The binder covered a largely acidic surface of cytosolic iron-sulfur assembly component 2B from Dictyostelium discoideum, where a helix and the loop before it present carboxylates beside a small hydrophobic patch and a few basic side chains. The starting design was a helical minibinder of 75 residues. All structures, and all verdicts on whether a mutation helped, hurt or left binding alone, came from computation rather than measurement.

Target sequence: MSDNPNPVIYVDNENCKSFEDNENSFNSSRYSIEEDQIDEFDEQEIFDLVRSITDPEHPLTLEQLNVVRIENVNINLENSYILLYFTPTVPHCSMANLIGLSIKEKLARSLPKRFKVDVIVTPGSHSSESSVNKQLNDKERVSAALDTSSSILTIVNECIKQN

Starting binder, the initial baseline: SREEYIKEIAEIIMKFYYLLEEPKYRKALIKKLRKLSVEDLKVILKRVKNAKDIDSPVMQEIRKLVKKIARELQQ

Predicted structure:
Amino acid sequence: MSDNPNPVIYVDNENCKSFEDNENSFNSSRYSIEEDQIDEFDEQEIFDLVRSITDPEHPLTLEQLNVVRIENVNINLENSYILLYFTPTVPHCSMANLIGLSIKEKLARSLPKRFKVDVIVTPGSHSSESSVNKQLNDKERVSAALDTSSSILTIVNECIKQN
Amino acid sequence: SREEYIKEIAEIIMKFYYLLEEPKYRKALIKKLRKLSVEDLKVILKRVKNAKDIDSPVMQEIRKLVKKIARELQQ
Repeated sequence: MSDNPNPVIYVDNENCKSFEDNENSFNSSRYSIEEDQIDEFDEQEIFDLVRSITDPEHPLTLEQLNVVRIENVNINLENSYILLYFTPTVPHCSMANLIGLSIKEKLARSLPKRFKVDVIVTPGSHSSESSVNKQLNDKERVSAALDTSSSILTIVNECIKQN
Repeated sequence: SREEYIKEIAEIIMKFYYLLEEPKYRKALIKKLRKLSVEDLKVILKRVKNAKDIDSPVMQEIRKLVKKIARELQQ
């Protein structure tokens, strides 16, 4: 056994304690949480949004296929910027563009509009990674691929759709 | 009725927060909503109907709750 084990060991290292113990009741009596107390997004929440996206060819999630990992999610709150690396299952994966589009679209639907999201193939993991990255960062091409009349959008919707 | 309010609240929230498309998180949220009075549910429904995005105060409160649920289910 000469290789490192395949340890995607994402231990949620915190239980946000001292959070009011409202398991018995959702606190609605004041109509709001503290004003301007925005709960910031973090890498874990971004990962939770994308981990359940399904592969276009298999009934498996991107997390199960190790295409997305928590350490590949990078957030810069000051600039409202998210950088996410994904790793296609094989170097010649023909679905890399669809996977990248599915990640971008799900985050676009899930996050405030102020966030800019870049989705990039993990360097060295795909034979055409430069081309895939160029297409994913081409705003006109992405907009066209995700147009409401696009067959690509239909596939993307199926990947994002939960059971 | 109580269940109608809960159903409508959940449907609106899912438009803003895709994590709730997973049944385990949605079911847990609904369970917590069922503990609230009808008056509280009416207030929440009005707040979510007026929310414009996930940064809205009511959505932030819901996000905190769902994030807590998600961590508990994953241990």

## Variant 1: the C-terminus

Gln75→Lys changed a binder residue with no lasting hold on the target. Predicted binding was essentially unchanged, and the baseline stayed. The binder shifted, but the lysine found no steady partner either.

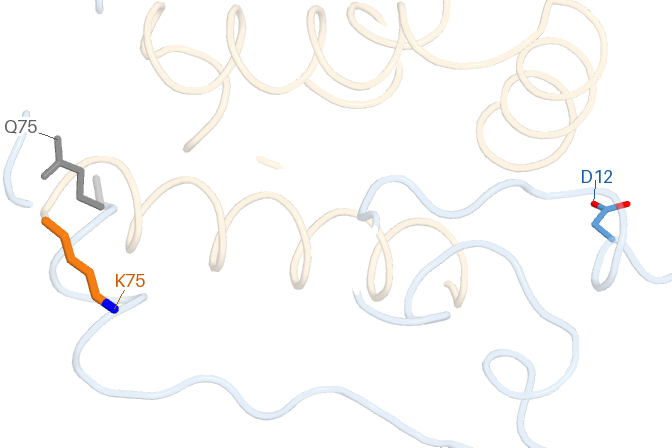
Gln75→Lys near target Asp12, with the old side chain in gray, the new one in orange and the target in blue. Each close-up shows one of several predicted models, with close polar atoms joined by dashes; some don't hold up in repeat predictions, and the text doesn't count them.

## Variant 2: positions 47, 63 and 74

In Arg47→Leu + Arg63→Val + Gln74→Leu, the best-connected original residue was Arg63, which formed a salt bridge with target Glu45, lay against Phe41 and hydrogen-bonded to the Asp39 backbone. Gln74 grazed target Asp48 and Arg51, while Arg47 had no steady contact. The prediction came out about level, and none was kept. The binder docked differently, with Leu47 on target Phe19 and Phe26, Val63 just reaching Phe41, and Leu74 free. The new hydrophobic packing may have offset the lost arginine contacts.

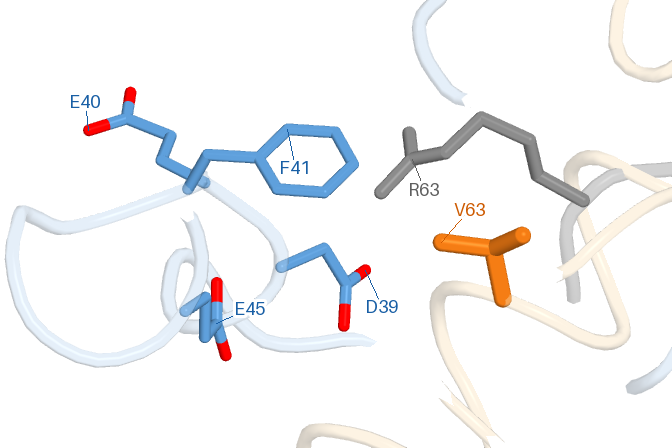
Arg63→Val with target Asp39, Glu40, Phe41 and Glu45.

## Variant 3: positions 47, 54 and 63

Arg47→Leu + Ile54→Trp + Arg63→Val repeated two of those mutations and enlarged a loop residue that sat on target Phe41, Leu111 and Pro112. This was a poorer predicted binder and was dropped. It could not be placed reliably on the target. Tryptophan may be too bulky for that patch, though it was never tested alone.

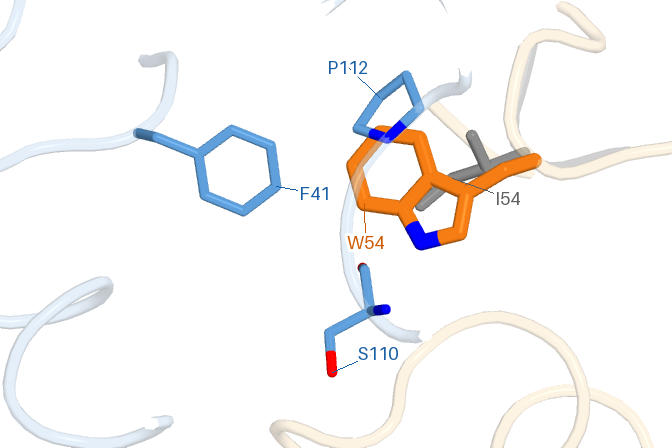
Ile54→Trp with target Phe41, Ser110 and Pro112, the old binder superposed on the new pose.

## Variant 4: positions 36, 40 and 64

Leu36→Tyr + Asp40→Tyr + Lys64→His replaced two residues without steady contacts and a lysine resting on target Asp39. The result was probably a predicted loss, so the baseline stood. The docking was too uncertain to implicate any one mutation.

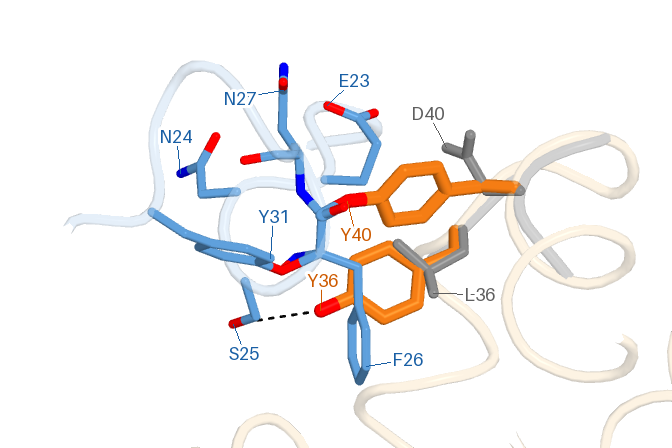
Leu36→Tyr + Asp40→Tyr with target Glu23 through Asn27 and Tyr31, the old binder overlaid on the new pose.

## Variant 5: position 63

Arg63→His altered only the arginine that engaged target Asp39, Phe41 and Glu45. Predicted binding held about steady, and the mutation was not adopted. No trustworthy pose emerged to show how the design coped without the arginine.

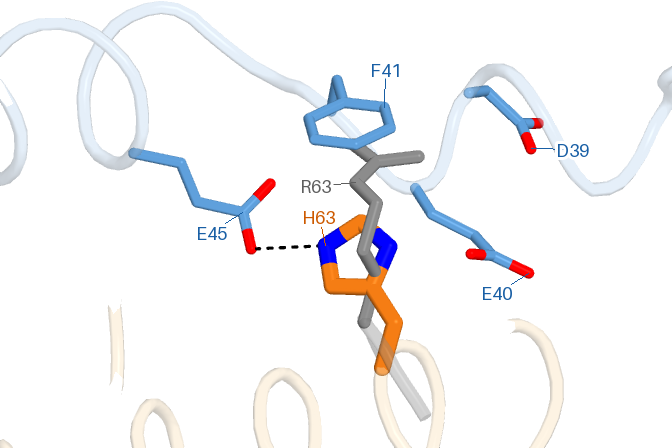
Arg63→His beside target Asp39, Glu40, Phe41 and Glu45.

## Variant 6: position 57

Pro57→Phe replaced a proline in binder helix 4 that had no regular target partner. There was neither a predicted gain nor a loss, and proline stayed. In a shifted pose, the phenylalanine leaned on target Ser28 and Tyr31, so added contact did not by itself improve the design.

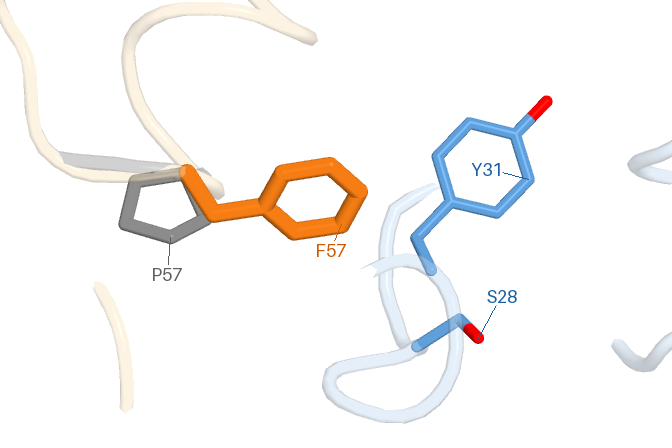
Pro57→Phe with target Ser28 and Tyr31, the old binder superposed on the new pose.

## Variant 7: positions 18, 22 and 63

Tyr18→Thr + Glu22→Leu + Arg63→Trp changed the same arginine along with two loop residues. Tyr18 had lain against target Lys106, Arg109 and Ile160, while Glu22 had hydrogen-bonded to target Ser52 and touched Gln162. The combination gave a predicted loss and was discarded. Without a dependable model of the complex, the cause remained open.

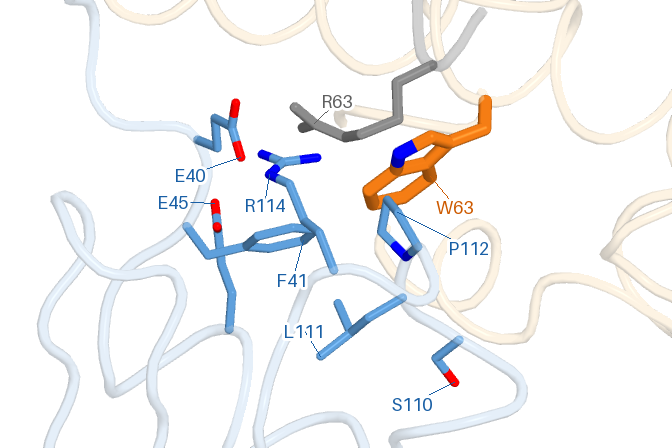
Arg63→Trp among target residues including Phe41, Glu45, Pro112 and Arg114.

## Variant 8: position 72

Glu72→Asn removed a negative charge from helix 4 that made no steady target contact. It proved neutral in the prediction and was not retained. The placement was uncertain, leaving no contacts to interpret.

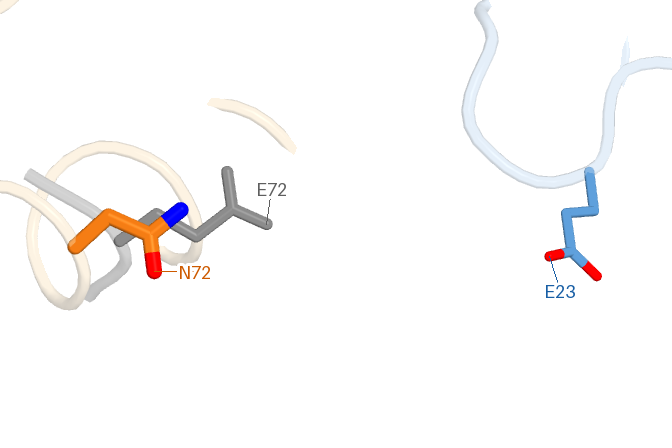
Glu72→Asn with target Glu23.

## Variant 9: position 21

Glu21→Lys reversed the charge of a loop residue lying against target Gln162. It was a better predicted binder and became the baseline. The lysine only brushed Gln162, but the pose adjusted: binder Leu19 reached target Leu49, and binder Lys67 gained a salt bridge to target Asp42 and a hydrogen bond to the Glu40 backbone. A more positive loop plausibly suited this acidic surface, with the benefit appearing at other residues.

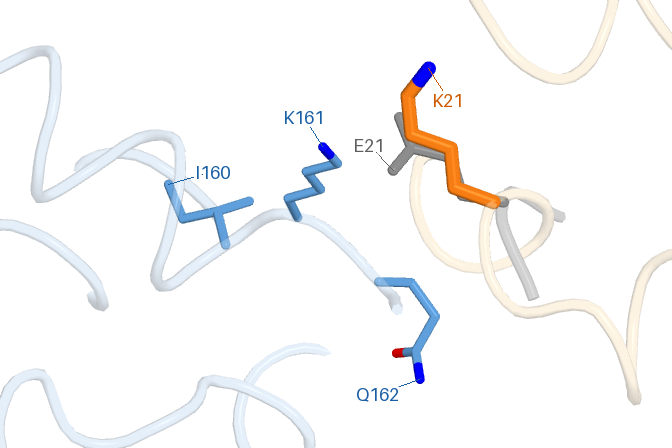
Glu21→Lys with target Ile160, Lys161 and Gln162.

## Variant 10: positions 18, 54 and 65

Next came Tyr18→His + Ile54→Leu + Leu65→Ala. In the baseline, Tyr18 touched target Lys106, Arg109 and Ile160 and hydrogen-bonded to Arg109, Ile54 rested on target Pro112, and Leu65 had no steady contact. The predicted gain was large, and all three were carried forward.

His18 lay against target Arg109 and Ser110 and hydrogen-bonded to the serine, Leu54 kept the Pro112 contact, and Ala65 remained free of the target. Binder Leu19 now also met target Glu45, and binder Lys24 paired with target Asp48, although near the like charge of Arg51. Some contacts went, including the hydrogen bond from binder Tyr17 to target Glu45. The smaller ring at position 18 may have let the loop seat better, but no mutation could be credited separately.

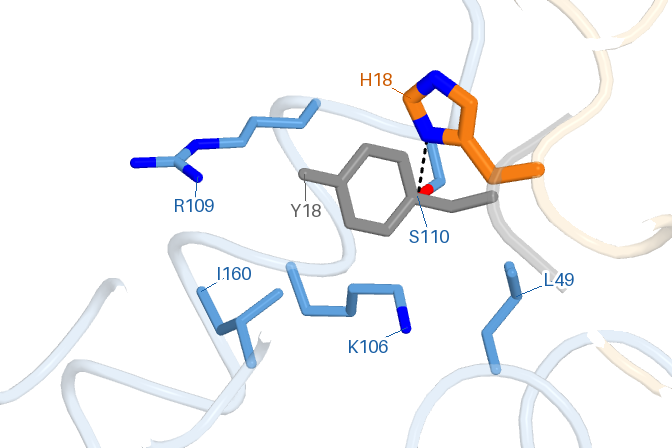
Tyr18→His with target Leu49, Lys106, Arg109, Ser110 and Ile160.

## Variant 11: position 22

Glu22→Thr shortened the loop side chain that hydrogen-bonded to target Ser52. A slight predicted gain made this the baseline. Threonine had no steady partner, but the pose shifted, bringing binder Lys32 and Ile62 onto target Ile33 and binder Val43 onto target Tyr31. That packing, or less negative charge facing an acidic target, may have outweighed the lost hydrogen bond.

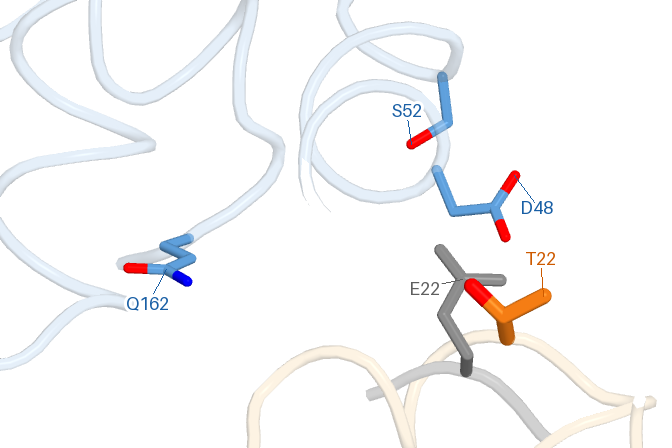
Glu22→Thr with target Asp48, Ser52 and Gln162.

## Variant 12: position 44

Ile44→His put a polar ring in helix 3 where isoleucine had touched target Ile33. Predicted binding barely moved, so isoleucine remained. The histidine lay against target Cys16 and Phe19 and hydrogen-bonded to the Lys17 backbone, while binder Lys32 and Val43 left target Ile33 and Tyr31. One set of contacts seemed to have been traded for a comparable one.

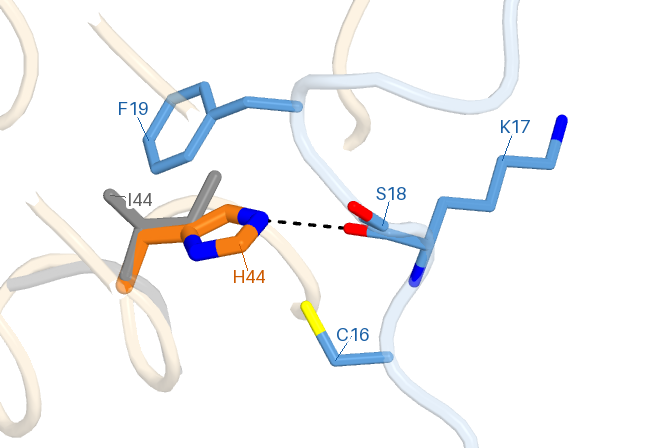
Ile44→His with target Cys16, Lys17, Ser18 and Phe19, the old binder overlaid on the new pose.

## Variant 13: position 62

Ile62→Asn swapped a hydrophobic residue in helix 4, also resting on target Ile33, for a small amide. A predicted loss followed, and the mutation was rejected. Asn62 made no lasting contact, the neighboring packing on target Tyr31 and Ile33 disappeared, and binder Lys24 lost its salt bridge to target Asp48. An amide, which prefers water or hydrogen-bond partners, was probably a poor match for the target's isoleucine.

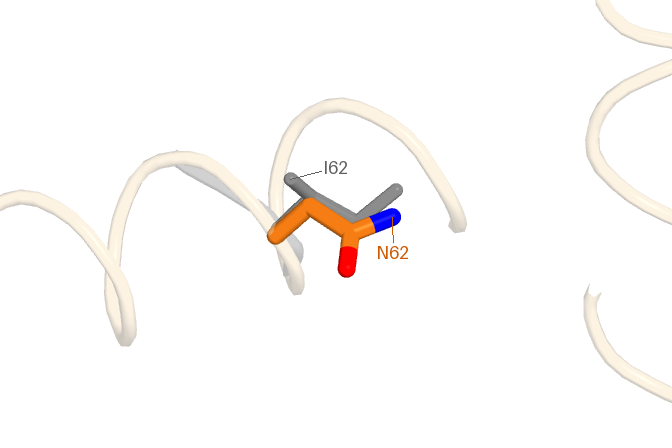
Ile62→Asn, with the old binder superposed on the new pose and no target residue near enough to draw.

## Variant 14: position 73

Leu73→Lys added a positive charge at a helix 4 site lacking steady target contact. The variant was about as good a predicted binder as the baseline and was set aside. The lysine stayed unengaged. Elsewhere, binder Leu36 and Asp40 reached target Phe26, perhaps compensating for losses that included the salt bridge to target Asp48.

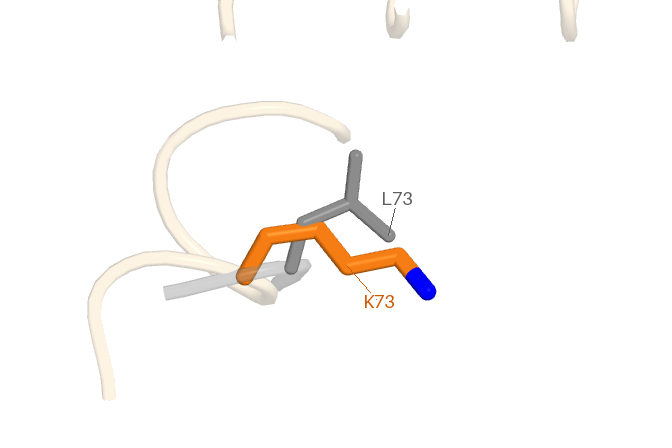
Leu73→Lys, with the old binder overlaid on the new pose and no target residue within drawing range.

## Variant 15: positions 19, 40 and 63

Leu19→Lys + Asp40→Glu + Arg63→Val involved three parts of the binder. Leu19 had nestled against target Glu45, Asp48 and Leu49, Asp40 had skimmed target Arg30 and Tyr31, and Arg63 had engaged target Phe41 and Glu45. This was a far poorer predicted binder, and the baseline was kept. No reliable pose was found. Losing the leucine's packing along with the arginine's salt bridge may have undermined the interface around Glu45, though the mutations' effects could not be separated.

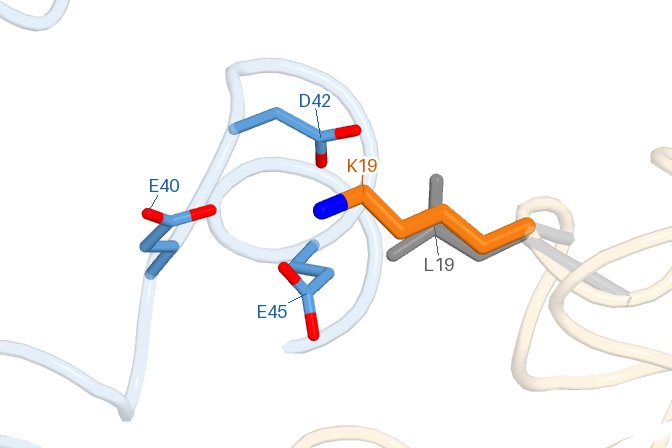
Leu19→Lys with target Glu40, Asp42 and Glu45, the old binder superposed on the new pose.

## Variant 16: positions 32, 62 and 64

Lys32→Val + Ile62→Met + Lys64→His replaced two residues touching target Ile33 and, at position 64, one lying along target Glu34 and Asp39. The prediction showed no real difference, and none was carried forward. Val32 and Met62 both settled on target Tyr31, while His64 hydrogen-bonded to target Asp39. Unlike asparagine, methionine kept position 62 hydrophobic, which may be why it was tolerated in this combination.

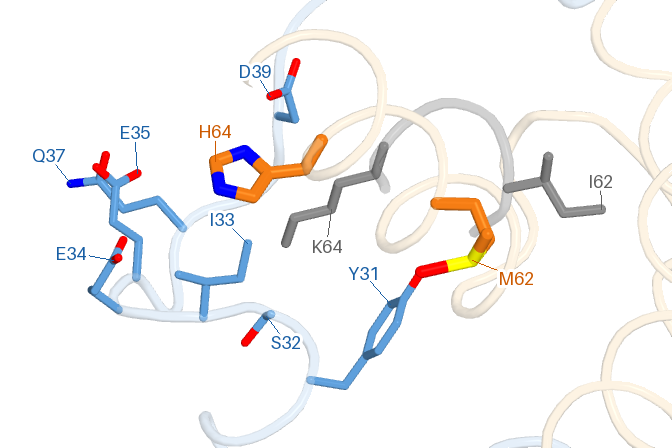
Ile62→Met + Lys64→His with target residues including Tyr31, Ile33, Glu34 and Asp39.

## Variant 17: position 63

Arg63→Ile placed a branched, uncharged side chain where arginine lay on target Phe41 and paired with Glu45. The predicted loss was large, and arginine stayed. The complex could not be modelled with confidence, but isoleucine has neither the reach nor the charge for that salt bridge. Since histidine, and valine in one combination, had been tolerated in the starting design, the improved baseline may have depended more on the arginine, or isoleucine may have fitted especially badly.

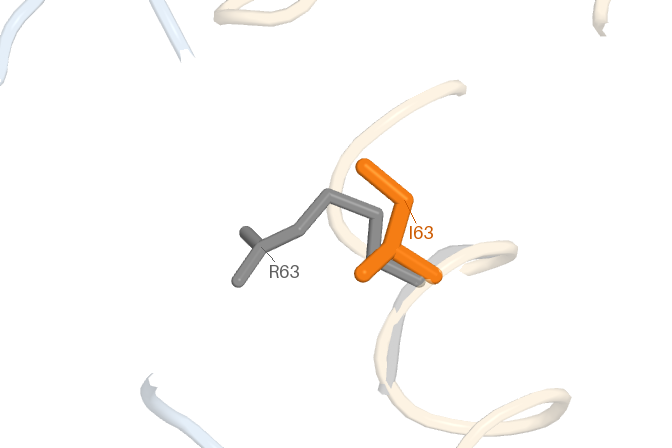
Arg63→Ile, with the old binder overlaid on the new pose and no target residue close enough to show.

## The resulting design

The best design was variant 11, a far better predicted binder than the start, with a confidently modelled interface. It carried Tyr18→His + Glu21→Lys + Glu22→Thr + Ile54→Leu + Leu65→Ala.

Final binder sequence: SREEYIKEIAEIIMKFYHLLKTPKYRKALIKKLRKLSVEDLKVILKRVKNAKDLDSPVMQEIRKAVKKIARELQQ

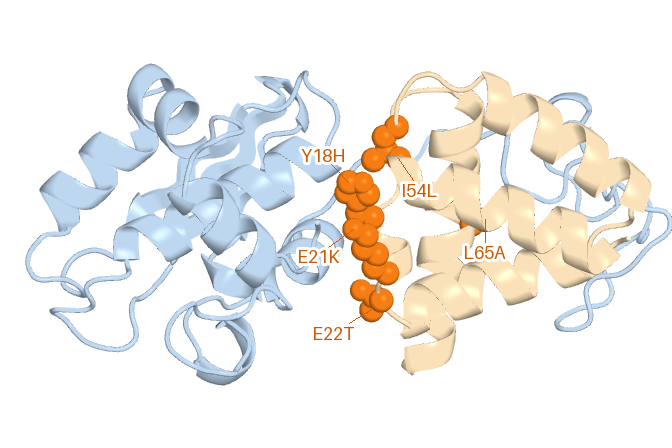
The whole final complex, with the target in pale blue, the binder in pale orange and side chains that differ from the start as orange spheres.

The predictions favored long, basic side chains facing the target's carboxylates. Binder Arg63, Lys67 and Arg71 together covered target Asp39, Asp42 and Glu45, while binder Lys24 and Tyr25 engaged target Asp48. Of these, only Arg63 was mutated, so the case for the others rests on modelled contacts, as it does for the pairing of binder Asp55 with target Arg114.

Around those charges, the predictions favored medium-sized hydrophobic residues: binder Leu19 against target Leu49 and its acidic neighbors, Leu54 on target Phe41 and Pro112, and Val43, Ile44 and Ile62 on target Tyr31 or Ile33. They also favored removing the glutamates at binder positions 21 and 22, and a combination that included histidine at 18, hydrogen-bonded to target Ser110.

They argued against a small polar residue at binder position 62 and against isoleucine at 63. Lysine at 19 and tryptophan at 54 were also suspect, though tried only in combinations. Changing charges near the binder's C-terminus, where side chains found no steady partner, brought no predicted gain.